Designing a minibinder for a PilZ domain-containing protein

The target is a PilZ domain-containing protein from a Bacillota bacterium.

Target sequence: MEKRRFTRVPFRIETEITAGELKFKGEVKDLSLRGMCILTEHLLEIGTPVDILLSLTGKQSNLVIMLQGKVIRKDAESIAVYFDTVELDSFIHLKNIVAYNSTDPEKIMAEYIQGLAEIS

Starting binder sequence: SEEIEEELYRIVMSQFKKAFRELDNLFDDYEDEKEELIELEQQGDDEDDEEIEEEIEQVDIMMEFVEHMMKQLKKEMKRFIKEFRKLMRQRRRQ

All structures and outcomes here are computed rather than measured, so every statement about binding is a prediction.

What happens if the binder takes the substitutions H68F/E76F? H68 rests against the target's Y100, while E76 forms a salt bridge with the target's K95 and touches its M109. The mutant ranks worse and cannot be placed reliably on the target. Losing the charge pair may matter, but either substitution could be responsible. The starting design remains the baseline.

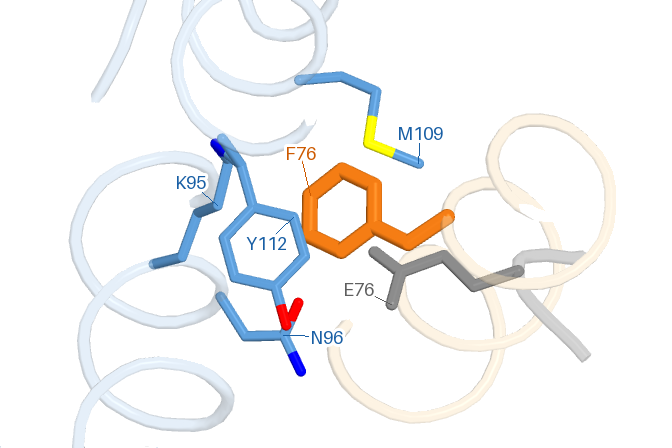
E76F beside target K95, M109 and Y112, with the old side chain gray, the new one orange and target residues blue. Each close-up shows one of several predicted models, with close polar atoms joined by dashes; the text follows the consensus of the predictions, so the two can differ.

Does Q58E matter, given that Q58 only grazes the target's F11 and R12? It is predicted to be neutral and is not kept. The glutamate makes no lasting contact, so an acid here seems poorly placed to pair with the arginine.

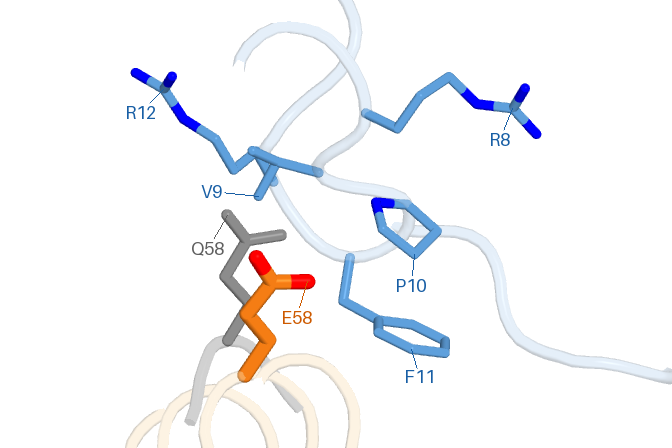
Q58E beside target P10, F11 and R12.

What about H68F/L73T/F84H? H68 lies against target Y100, L73 brushes target I92 and N96, and F84 has no stable partner on the target. This mutant ranks better and becomes the baseline. F68 covers target A99 and Y100, T73 hydrogen-bonds to target N96, and H84 stays out of contact. Broader packing and a polar partner for the amide may both help. Since H68F is tolerated here, suspicion for the earlier loss shifts toward E76F.

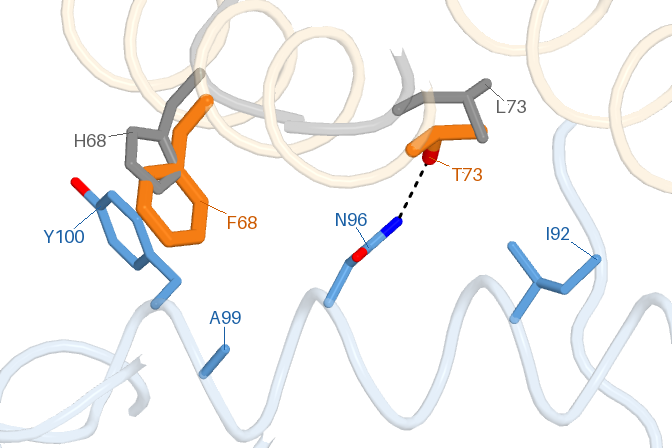
H68F and L73T with target I92, N96, A99 and Y100.

How does A19Q/F68I fare, when A19 sits against target I92, and F68 against target A99 and Y100? The predicted loss is large, and no dependable binding mode emerges. A polar amide may suit the isoleucine poorly, and the aromatic ring at 68 may be missed.

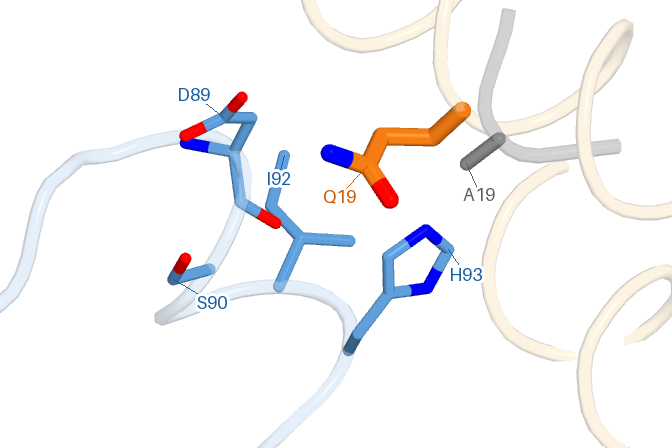
A19Q near target D89, I92 and H93.

What does A19M/E83M do? A19 again starts against target I92, and E83 has no regular target contact. The pair is predicted to be beneficial and is carried forward. M19 spans the target's D89, I92 and H93, suggesting that a long, flexible hydrophobic chain fits this helical surface. Binder N25 gains a backbone hydrogen bond to target S61, and binder F68 and Q72 meet target N96. The gain comes even though binder Q15, K18 and E22 lose their respective contacts with target L88, D89 and H93.

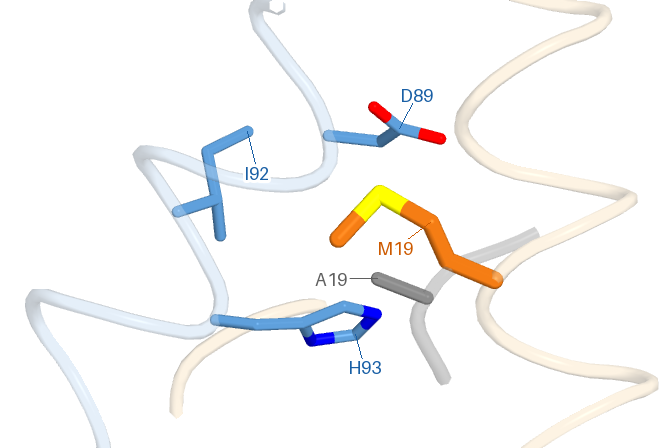
A19M with target D89, I92 and H93.

Where does V12W/E64R/Q72T land? V12 and E64 lightly touch target L88 and Y100, respectively, and Q72 leans on target N96. It ranks worse than the baseline. W12 now lies against that leucine, R64 still skims the tyrosine, and T72 hydrogen-bonds to the asparagine. These contacts do not explain the loss.

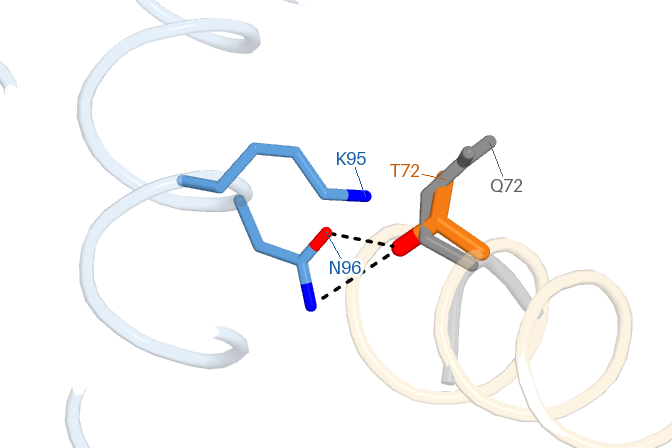
Q72T beside target K95 and N96.

What would you expect from M19H/D29Q/M62K? M19 covers target D89, I92 and H93, and M62 meets target F11 and R12. D29 nestles into a target loop, hydrogen-bonding to the backbone of K59, Q60 and S61 and to the S61 side chain. The mutant ranks far worse, with no convincing placement. Each substitution is suspect: histidine is more polar than methionine, glutamine changes the length and charge at the loop, and lysine brings positive charge near an arginine.

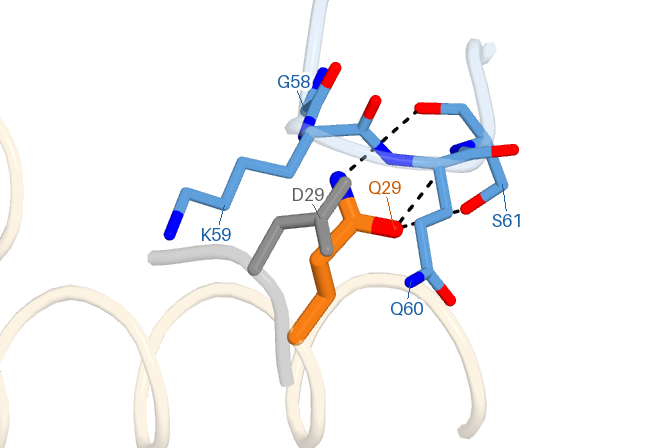
D29Q at the target loop of G58, K59, Q60 and S61.

How about E33F/R79Q, where E33 forms a salt bridge with target R12 and R79 just reaches target Y112? The result is a predicted loss. Neither new residue holds a contact, and binder Y30 loses its hydrogen bond to the backbone of target T57. A likely cause is that phenylalanine cannot replace the charge pairing.

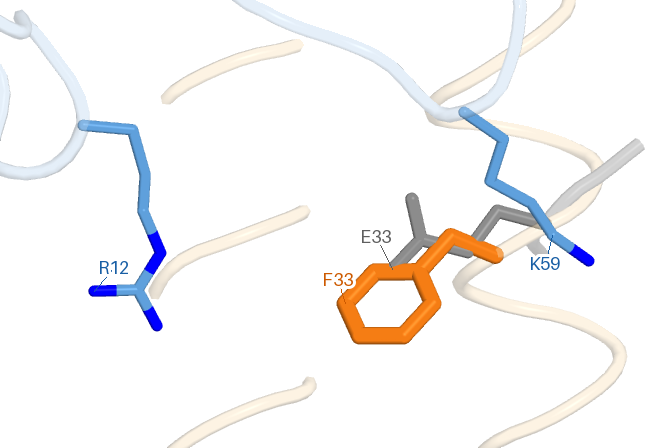
E33F with target R12 and K59.

What does F68N do alone, at a ring that contacts target N96 and Y100? It is predicted to be deleterious. N68 keeps only the tyrosine contact, suggesting that this patch favors a broad nonpolar face over a small amide.

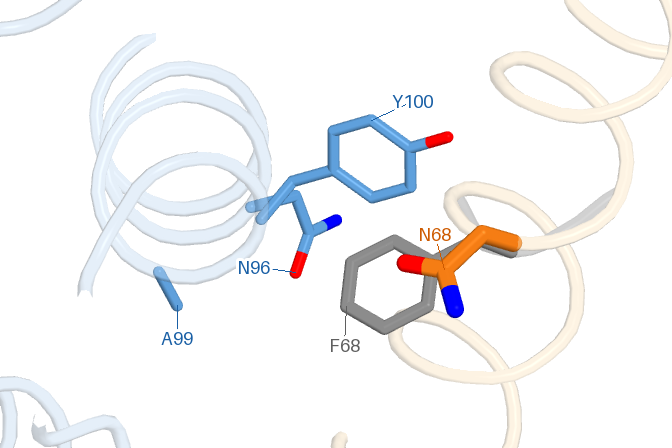
F68N beside target N96, A99 and Y100.

How does the binder respond to D29E/M62L/E76M? D29 holds the target's G58 to S61 loop, M62 touches its F11 and R12, and E76 pairs with its K95 while contacting and hydrogen-bonding to its Y112. A large predicted loss follows, and the binder's position becomes uncertain. Glutamate keeps the charge at 29 but may be too long for the loop, although the other two substitutions could also account for the result.

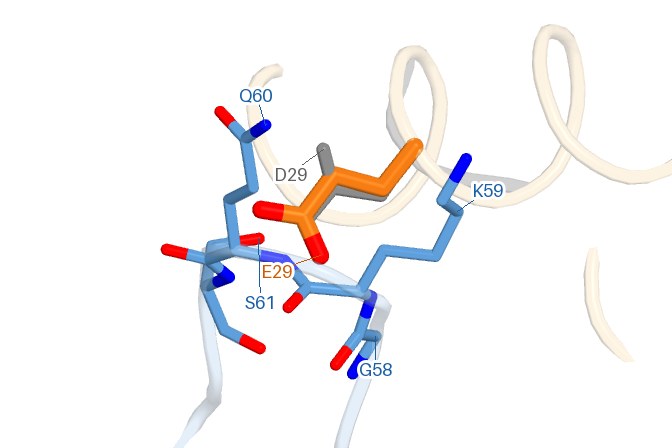
D29E, laid onto the earlier design's pose, with target G58, K59, Q60 and S61.

What if Q72G removes the side chain lying against target N96? The mutant ranks better and is the new baseline. G72 only brushes target K95 and N96, but binder M69 gains packing against target L63 and N96, plus a backbone hydrogen bond to the latter. Glycine usually costs helix stability, yet here the space it frees may let the helix settle closer.

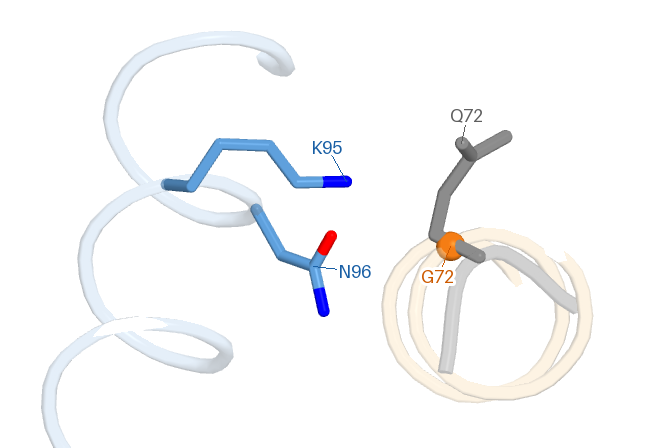
Q72G beside target K95 and N96.

What comes of L26Y/D29W, with L26 against target L56 and T57, and D29 hydrogen-bonded to the adjoining loop? It is predicted to be strongly deleterious, leaving no trustworthy model of the complex. The rings may crowd the site, and tryptophan cannot accept hydrogen bonds as aspartate does. Every mutant replacing D29 ranks far worse, though none changes it alone.

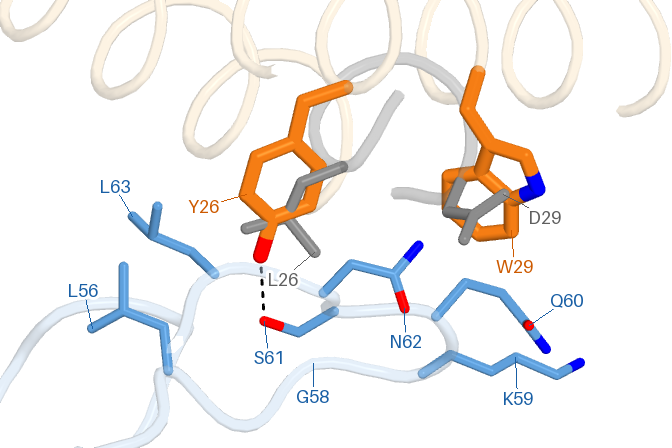
L26Y and D29W with target L56 and G58 through L63.

How will F65I/T73D/E76T rank? F65 sits among target L56, I97 and Y100, T73 hydrogen-bonds to target N96, and E76 engages target I92, K95 and Y112. It ranks far worse. I65 touches target P10 and Y100 but leaves the leucine and isoleucine. D73 keeps the hydrogen bond and takes over the lysine salt bridge, while T76 hydrogen-bonds to that lysine and touches target Y112. Binder N25, F68 and M69 lose contacts as M62 and R79 gain others. Poorer central packing may outweigh the new interactions.

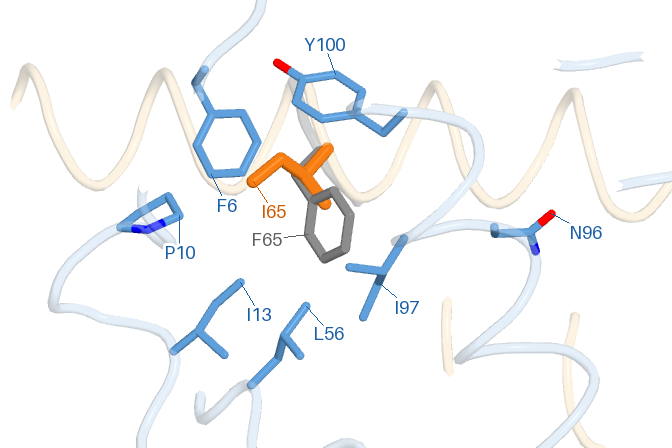
F65I among target P10, L56, I97 and Y100.

And K18R/F65L? K18 has no persistent target contact, and F65 still meets target L56, I97 and Y100. The predicted gain is large, and both substitutions enter the baseline. L65 keeps those partners and adds target F11. Binder I61 also reaches that ring, binder M69 meets target I97, and binder E64 hydrogen-bonds to target Y100. With R18 out of contact, leucine is the likelier cause, though it is not tested alone. Its shape may fit better than a ring or beta-branched isoleucine.

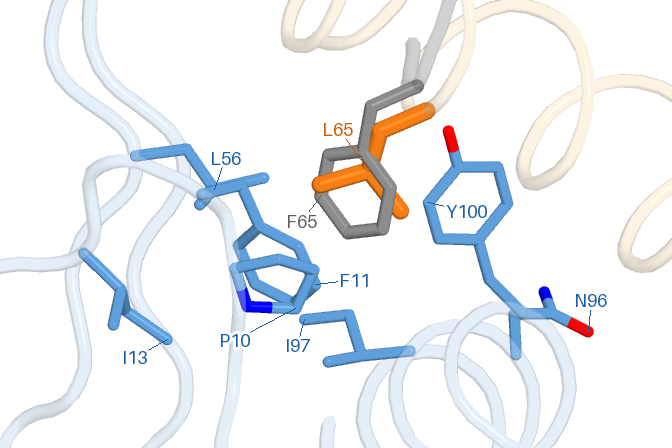
F65L among target F11, L56, I97 and Y100.

What does E76M do by itself? E76 lies against target I92, K95 and Y112, with a salt bridge to the lysine and a hydrogen bond to the tyrosine. The mutant ranks worse. M76 still touches the isoleucine and tyrosine but makes neither polar interaction, so packing alone appears to be an inadequate replacement.

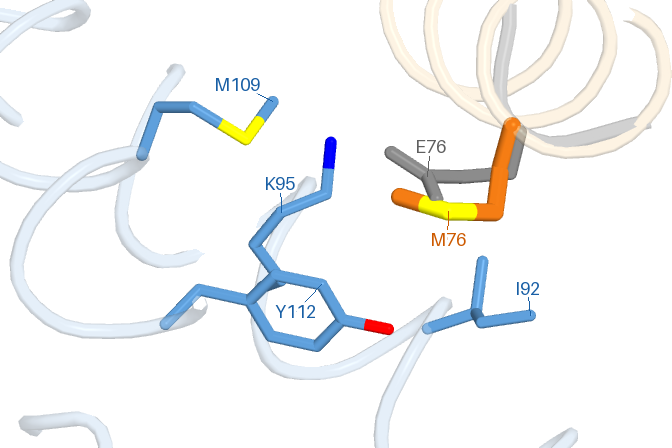
E76M with target I92, K95, M109 and Y112.

Does V59F make a difference, where V59 has no consistent target contact? It is predicted to be neutral, and the baseline stands. F59 reaches target R12, and binder Y30 and E33 gain contacts with target G58 and K59, respectively. The contacts do not explain why no gain follows.

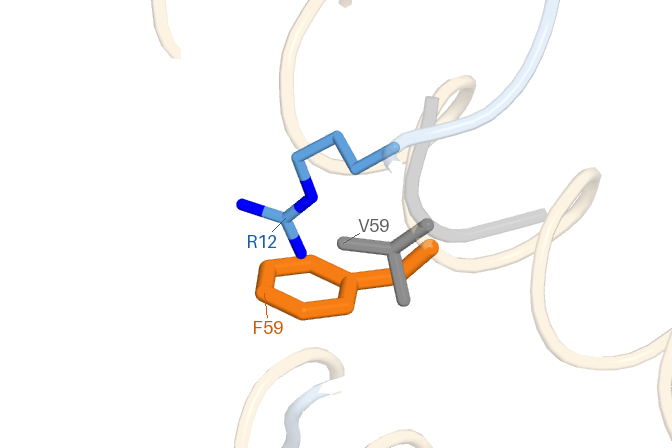
V59F beside target R12.

The best design carries K18R/A19M/F65L/H68F/Q72G/L73T/E83M/F84H. It ranks far better than the start, and its interface is predicted with confidence.

Final binder sequence: SEEIEEELYRIVMSQFKRMFRELDNLFDDYEDEKEELIELEQQGDDEDDEEIEEEIEQVDIMMELVEFMMKGTKKEMKRFIKMHRKLMRQRRRQ

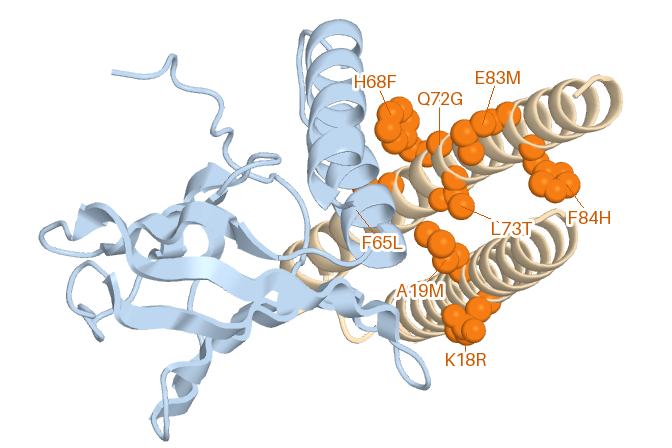
The final complex, with the target pale blue, the binder pale orange and side chains that differ from the start as orange spheres.

What, then, does this target want? The predictions favor a well-fitted hydrophobic center, with binder L26, M62, L65 and M69 covering the patch around target F11, L56 and I97. They also favor methionine at binder position 19 against target I92, phenylalanine at 68 against target Y100, and glycine at 72 with threonine at 73 near target N96. Around this center they favor acids: binder D29 for the target's K59 to S61 loop, E33 for its R12, and E76 for its K95 and Y112.

The preferences at binder positions 68, 72 and 76 rest on single substitutions, while the others are inferred from combined changes and modelled contacts. The predictions argue against replacing those acids, putting polar side chains at 19 or 68, or crowding the loop with large rings, and they do not reward every added contact.